# Designing a nanobody against a putative pre-16S rRNA nuclease

The starting design is a nanobody whose three CDR loops all rest on the target, a putative pre-16S rRNA nuclease from Chloroflexota. Every structure and binding effect described here is computed rather than measured.

Target sequence: MEAIVKYLGLDIGDKRVGVACGDAEVRIATPLQVIARGTIEQDARALAQIAREYDAAHLIVGLPRNMDGTQGAQANAVIAYAQNIARALDLPLTLWDERLTTVEATRRTHETGARGKKSRRNLDAIAAAVILQDFLDSQLGQATEDTGDTEGVGKDEAFFAS

Starting nanobody: QVQLQESGGGLVQAGGSLRLSCAASGRTFSLNTIGWFRQAPGKEREFVTAINLIGDSTNYADSVKGRFTISRDNAKNTAYLQMNSLKPEDTAVYYCAGSKTFGALRSKYYAYWGQGTQVTVSS

Predicted starting complex, target first:
């Protein structure tokens, strides 16, 4: 029986993290929830619980960039946060350039039509799903990485900036 | 849908230097990491070094620290491996590899591989 890689998609904002899930077989990203940010330790615990519940084996994190492709302060903060979460959860990480997705168009469409706090929280989970969906769509026709080795989960599976 | 091509291998005397290049083409926008692996005859393929394409953080195997330097040129989708102070034990086929996994350290996380380039260090 093949092991299917399951993913969590994250849309990391200043105050909230949108969370989505999906897998390599069905390739449909589903919005899950929004986490209010606290300390990195609190956030890691919340995300670890979600990752365990959905048996996620890989984090896909949207990376906001300026339209000219440069990284601003927001992008640097997202990269640092994502690395800390991935390290804490001991999960592989993929940073996904949001210019490669329709997330900006989706956010603009929802923001112009949505009002109120509930609508904004839903937007974060939807944005995470859009990011993850674009990643899953990009997997079509490409070689897949072997992440299904049940014996090969060793310590230090990845290196991050200090 | 990502193709990798190594170049720059050859024969060099111990203590010498070589610079390897890895040109990436195709759908390279998804790559998070480019790494170098090597395989000497009769040995398993081993990690040498890698660079994250976002943030440019690097990692080196202990056996090459201080002697090898990985770098890249975003405009050309090319990674470089500068190998200095070469030793006979550095003799191997060197493979460039690409991964969608940020910070990948194990060969299983690399889905894209070049054909390899021979580096031979004579004593």
């Amino acid at each position: 029986m093949e092991a299917i890689v399951k993913y969590l998609g994250l849309d990391i904002g200043d105050k909230r993290v949108g969370v989505a899930c999906g897998d390599a077989e069905v390739r449909i990203a589903t919005p899950l929830q929004v986490i209010a940010r606290g300390t990195i330790e609190q956030d890691a615990r919340a995300l670890a619980q979600i990752a365990r519940e959905y048996d996620a084996a890989h984090l896909i994190v949207g990376l906001p960039r300026n339209m000219d492709g440069t990284q601003g302060a927001q992008a640097n903060a997202v990269i640092a946060y994502a690395q800390n979460i991935a390290r804490a959860l001991d999960l592989p990480l993929t940073l996904w350039d949001e210019r490669l997705t329709t997330v900006e168009a989706t956010r603009r469409t929802h923001e112009t039509g949505a009002r109120g706090k509930k609508s904004r929280r839903n937007l974060d989970a939807i944005a995470a799903a859009v990011i993850l969906q674009d990643f899953l769509d990009s997997q079509l026709g490409q070689a897949t990485e072997d992440t299904g080795d049940t014996e090969g989960v060793g310590k230090d599976e990845a290196f991050f900036a200090s | 849908q990502v193709q990798l091509q190594e170049s720059g291998g050859g024969l060099v005397q111990a203590g010498g230097s070589l610079r390897l290049s890895c040109a990436a083409s195709g759908r390279t926008f998804s790559l998070n990491t480019i790494g170098w692996f090597r395989q000497a005859p009769g040995k398993e393929r081993e990690f040498v070094t890698a660079i994250n394409l976002i943030g440019d953080s690097t990692n080196y195997a202990d056996s090459v620290k201080g002697r090898f330097t990985i770098s890249r040129d975003n405009a050309k989708n090319t990674a470089y491996l500068q190998m200095n102070s070469l030793k006979p034990e550095d003799t191997a086929v060197y493979y460039c590899a690409g991964s969608k996994t940020f910070g990948a350290l194990r060969s299983k996380y690399y889905a894209y591989w070049g054909q390899g380039t021979q580096v031979t260090v004579s004593s």

Numbering runs sequentially along each chain, not by an antibody scheme. Binder residues N32, K100 and F102 hydrogen-bond to the target strand spanning L93 to L95, and binder I54 sits among target L63, I79 and L95. CDR2 and CDR3 also hold the target's C-terminal tail around F159. Each variant is made from the incumbent, the best design so far, and compared with it.

## 1. Position 103

What does G to P at position 103 do?

Prediction: The variant is a far poorer predicted binder. G103, in CDR3, shares a backbone hydrogen bond with target F159. Proline lacks an amide hydrogen and restricts the backbone, which may disturb this loop, but the variant cannot be placed reliably enough to tell.

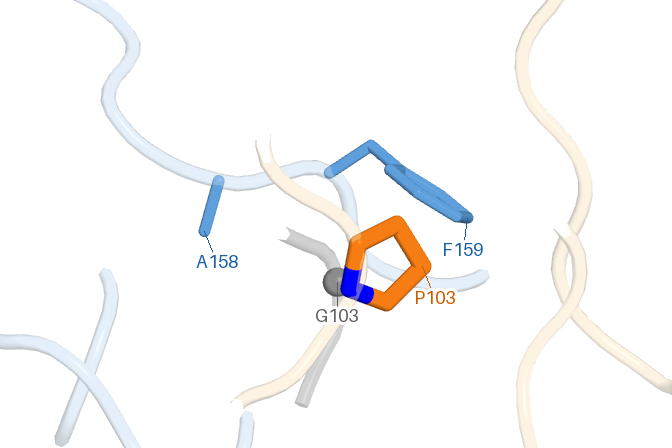
G to P at position 103, overlaid on the earlier pose, with the old residue gray, the new one orange and target A158 and F159 blue. The close-ups each come from a single predicted structure, whose polar contacts are dashed; the text counts only contacts that most of the models share.

## 2. Positions 103, 106 and 108

What about G to S at position 103, R to T at position 106 and K to T at position 108?

Prediction: Together they give a much poorer predicted binder. Threonine cannot replace the salt bridge from R106 to target E157, and serine may strain the loop; K108 only grazes the tail to begin with. With no dependable pose, the cause stays open.

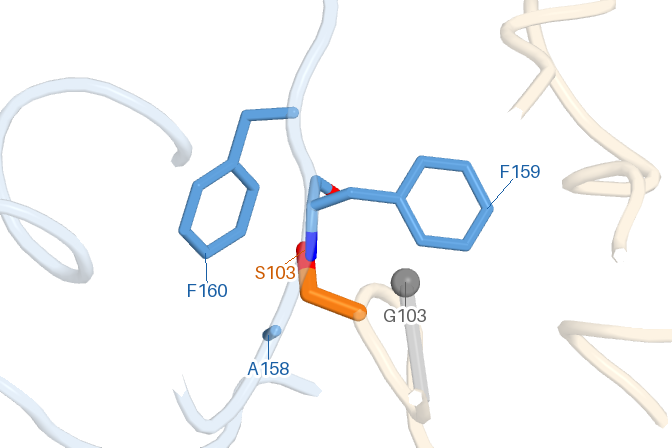
G to S at position 103, overlaid on the earlier pose beside target A158, F159 and F160.

## 3. Position 54

How does I to V at position 54 fare?

Prediction: This is a far poorer predicted binder. I54, in CDR2, meets a hydrophobic cluster of target L63, I79 and L95. Valine is a carbon shorter and plausibly fills it less well, though the variant's placement is uncertain.

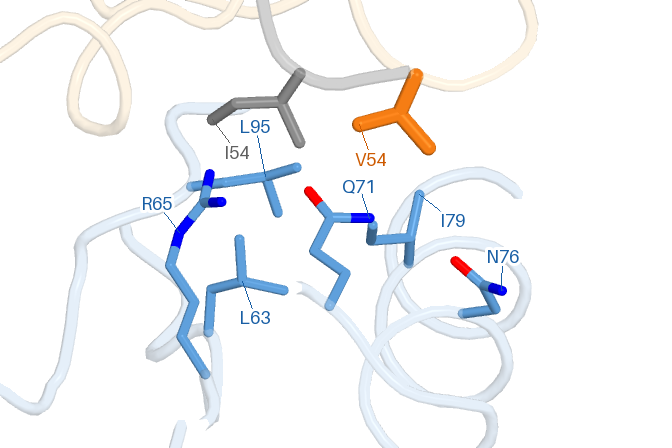
I to V at position 54, with target L63, I79 and L95.

## 4. Position 100

What follows from K to L at position 100?

Prediction: The variant is a better predicted binder and becomes the incumbent. This CDR3 residue keeps its backbone hydrogen bond to target T94, trading lysine's bonds to Q139 and Q142 for packing and a backbone bond with target E145. Binder K108 also gains a salt bridge to target D149. The site apparently needs no positive charge.

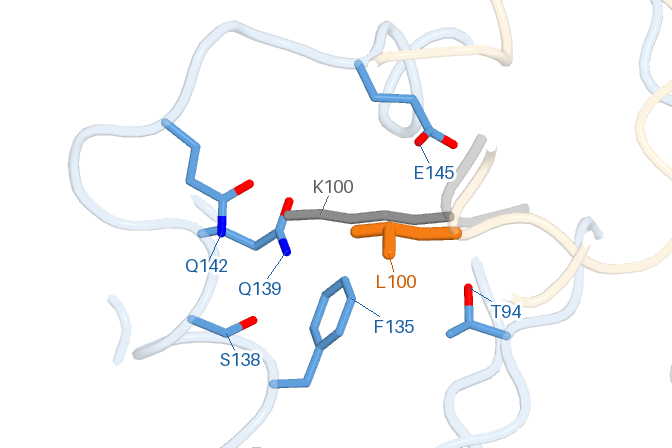
K to L at position 100, with target T94, Q139, Q142 and E145.

## 5. Positions 29, 34 and 105

How do F to L at position 29, I to M at position 34 and L to I at position 105 combine?

Prediction: They make a better predicted binder, and all three carry forward. In CDR1, L29 reaches target D97 and R99 as well as the target's L100, which phenylalanine already contacts. Position 34 makes no lasting contact either way. I105 still lies against target E157 to F159 but loses a backbone bond to E157, while binder N52 gains a hydrogen bond to the F159 backbone. No single change can be credited.

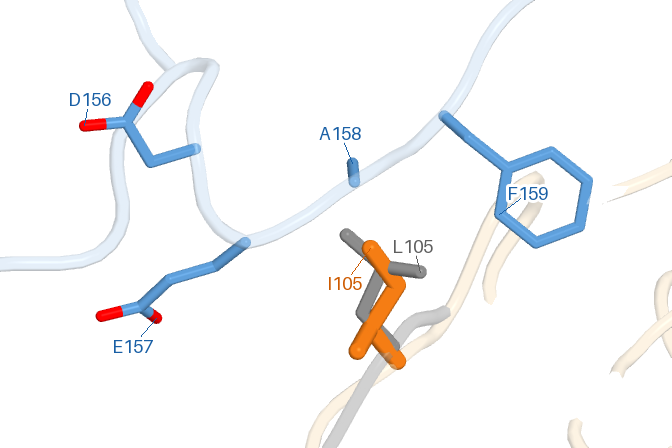
L to I at position 105, beside target E157, A158 and F159.

## 6. Positions 57, 101 and 103

What comes of S to T at position 57, T to I at position 101 and G to N at position 103?

Prediction: A poorer predicted binder results. I101 settles against target P92, but position 57 lets go of target A161 and position 103 loses its backbone bond to F159. The nanobody shifts, bringing its L53 onto target L95 and taking its T33, A50 and N52 off F159. Every replacement of G103 accompanies a setback, suggesting that the loop prefers glycine.

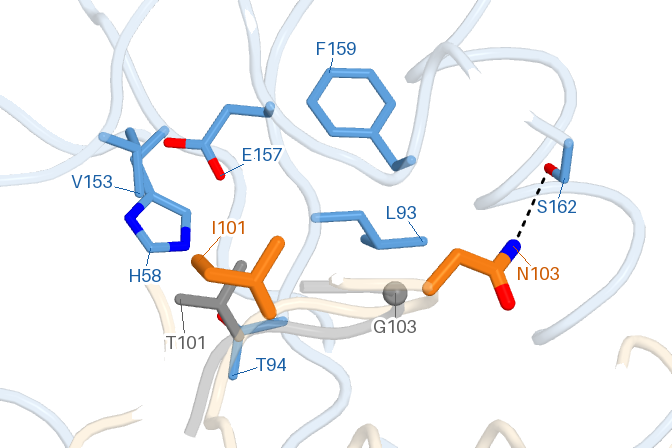
T to I at position 101 and G to N at position 103, with target H58, L93 and F159.

## 7. Position 109

Does Y to I at position 109 make a difference?

Prediction: It yields a poorer predicted binder. This CDR3 tyrosine only brushes target T150, V153 and E157, and isoleucine similarly skims T147 and G148. Such faint contacts do not explain the decline.

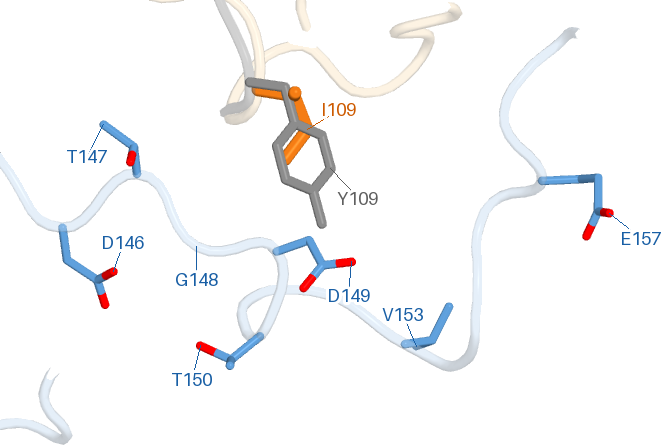
Y to I at position 109, near target T147, G148, T150 and E157.

## 8. Positions 57, 109 and 110

What happens with S to T at position 57, Y to D at position 109 and Y to F at position 110?

Prediction: The combination is a poorer predicted binder. Position 57 again loses target A161, and neither D109 nor F110 engages the target steadily. As the pose moves, binder L29 leaves target L100, and binder T33 and A50 leave F159. T57 is common to two setbacks but is never tested alone.

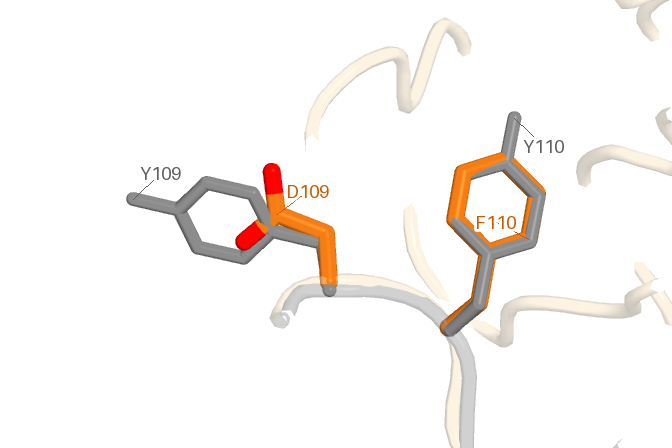
Y to D at position 109 and Y to F at position 110, with the old binder overlaid on the new pose and no target residue close enough to draw.

## 9. Positions 55, 101 and 109

How do G to V at position 55, T to I at position 101 and Y to D at position 109 fare?

Prediction: This variant is a better predicted binder and takes over as incumbent. I101 packs against target H58 and P92, which threonine only grazes. Position 55 swaps a light touch on target Q71 for one on I79, and D109 has no stable partner. In the shifted pose, binder I54 gains a backbone bond to target Q71 and binder F102 reaches I79, while binder T33, A50 and N52 release F159.

A closer fit around the strand and helix may outweigh the lost tail contacts. I101 and D109 each appear in an earlier setback, so the gain belongs to the combination.

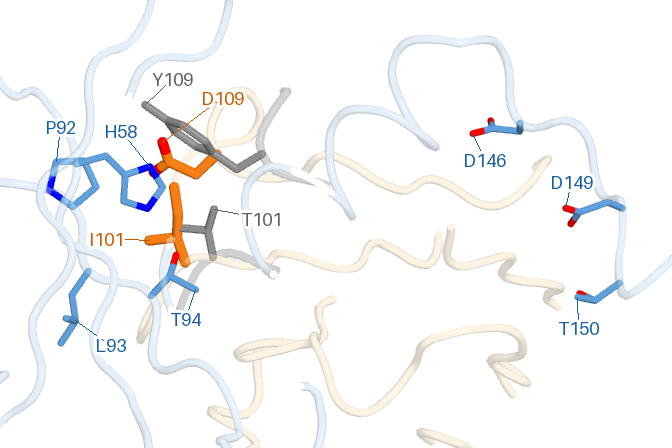
T to I at position 101 and Y to D at position 109, with target H58, P92 and D149.

## 10. Positions 27, 32 and 100

What is the effect of R to I at position 27, N to D at position 32 and L to H at position 100?

Prediction: The result is a far poorer predicted binder. R27 forms a salt bridge with target D134 and both packs against and hydrogen-bonds to target L100; in the altered pose, I27 instead bonds to the backbone of target A158. D32 keeps its bond to target L95, and H100 adds contacts with target W96, F135 and Q139. Losing arginine or pressing a charge against the strand may cost more than those additions return.

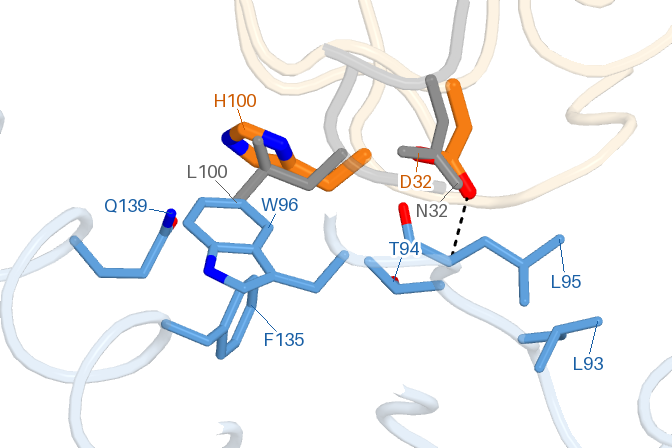
L to H at position 100 and N to D at position 32, with target L95, W96, F135 and Q139.

## 11. Positions 27, 29 and 101

What about R to W at position 27, L to N at position 29 and I to Q at position 101?

Prediction: These make a much poorer predicted binder. The nanobody moves, and W27 rests on target S138 with no salt bridge to D134. N29 gives up the packing on target L100, while Q101 retains target H58 and P92. The CDR1 losses are a plausible cause, though not an isolated one.

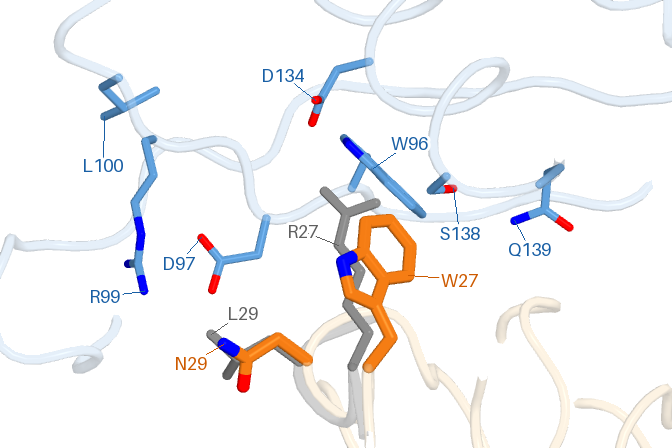
R to W at position 27 and L to N at position 29, with target L100, D134 and S138.

## 12. Position 32

What does N to Q at position 32 do?

Prediction: Glutamine gives a far poorer predicted binder. It preserves the packing and hydrogen bond with target L95 and adds packing on T94, yet binder R27 loses its salt bridge to D134. The longer side chain may displace the rest of CDR1.

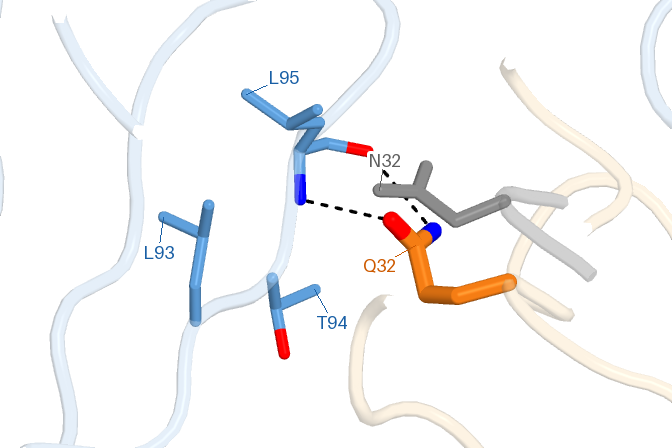
N to Q at position 32, beside target L93, T94 and L95.

## 13. Positions 29, 53 and 54

Where do L to G at position 29, L to D at position 53 and I to V at position 54 lead?

Prediction: They lead to a much poorer predicted binder. G29 scarcely reaches target L100, and position 53 remains at the fringe of target R65. The pose shifts: binder V54 and V55 both lie against target I79, but V54 loses L95 and the backbone bond to Q71. This fits the earlier result for V54 alone, although the other changes may contribute.

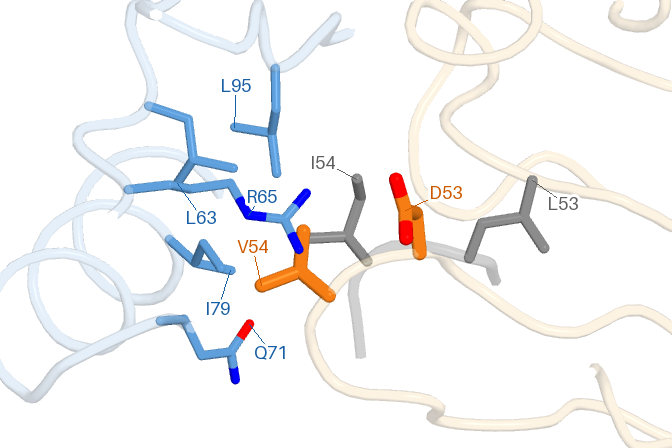
I to V at position 54 and L to D at position 53, with target R65, Q71, I79 and L95.

## 14. Position 32

How does N to T at position 32 compare?

Prediction: It is a far poorer predicted binder than the incumbent. Threonine loses the hydrogen bond to the target's L95 backbone and keeps only a glancing contact, probably because its hydroxyl cannot reach as far as asparagine's amide.

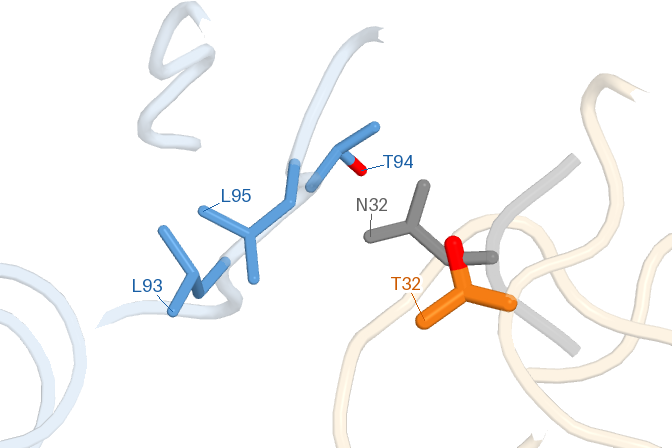
N to T at position 32, beside target L93, T94 and L95.

## 15. Positions 29, 32 and 102

What follows from L to W at position 29, N to M at position 32 and F to I at position 102?

Prediction: A much poorer predicted binder emerges. W29 and M32 lose their hold on target L100 and L95. I102 keeps the strand contacts but, unlike phenylalanine, misses target I79 and Q83. In the new pose, binder T28 replaces S30 on target W96, and S30 bonds to target R65, apparently without making up the losses.

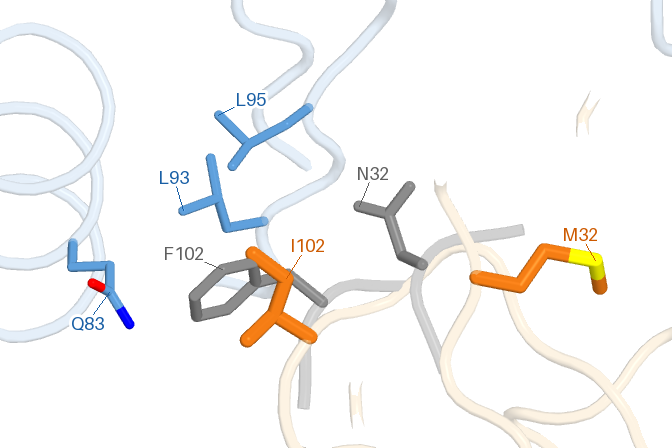
F to I at position 102 and N to M at position 32, with the old binder overlaid on the new pose near target Q83, L93 and L95.

## The final design

Variant 9 is the best overall and a far better predicted binder than the start. It carries L29, M34, V55, L100, I101, I105 and D109.

Final sequence: QVQLQESGGGLVQAGGSLRLSCAASGRTLSLNTMGWFRQAPGKEREFVTAINLIVDSTNYADSVKGRFTISRDNAKNTAYLQMNSLKPEDTAVYYCAGSLIFGAIRSKDYAYWGQGTQVTVSS

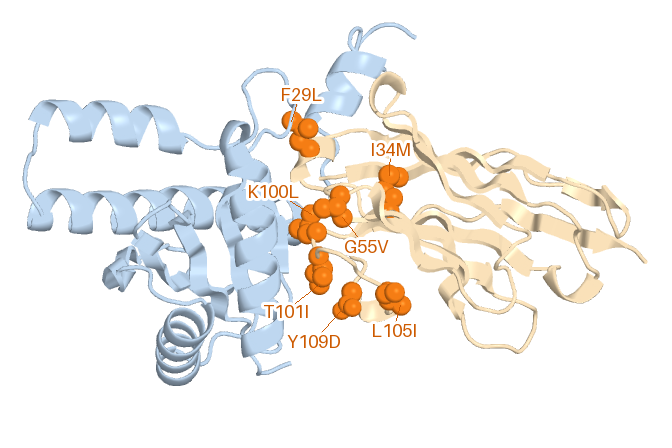
The final complex, with the target pale blue, the binder pale orange and side chains that differ from the start as orange spheres.

## What this target wants

The predictions favor a binder that hydrogen-bonds along the target strand: F102 to L93 and the binder's L100 to T94 through their backbones, and N32 to the backbone of L95. Hydrophobic side chains surround these bonds, with isoleucine at position 54 against target L63, I79 and L95, and phenylalanine at 102 bridging strand and helix. Leucine is preferred to lysine at 100. On evidence from combined changes only, the models also favor arginine at 27 for target D134, leucine at 29 for target L100, and isoleucine at 101 for target H58 and P92.

The predictions argue against shortening binder I54 or replacing N32, even with similar residues, and against replacing G103, especially with proline. Some contacts with the target's tail appear expendable, whereas new contacts elsewhere do not rescue variants that lose the R27 salt bridge.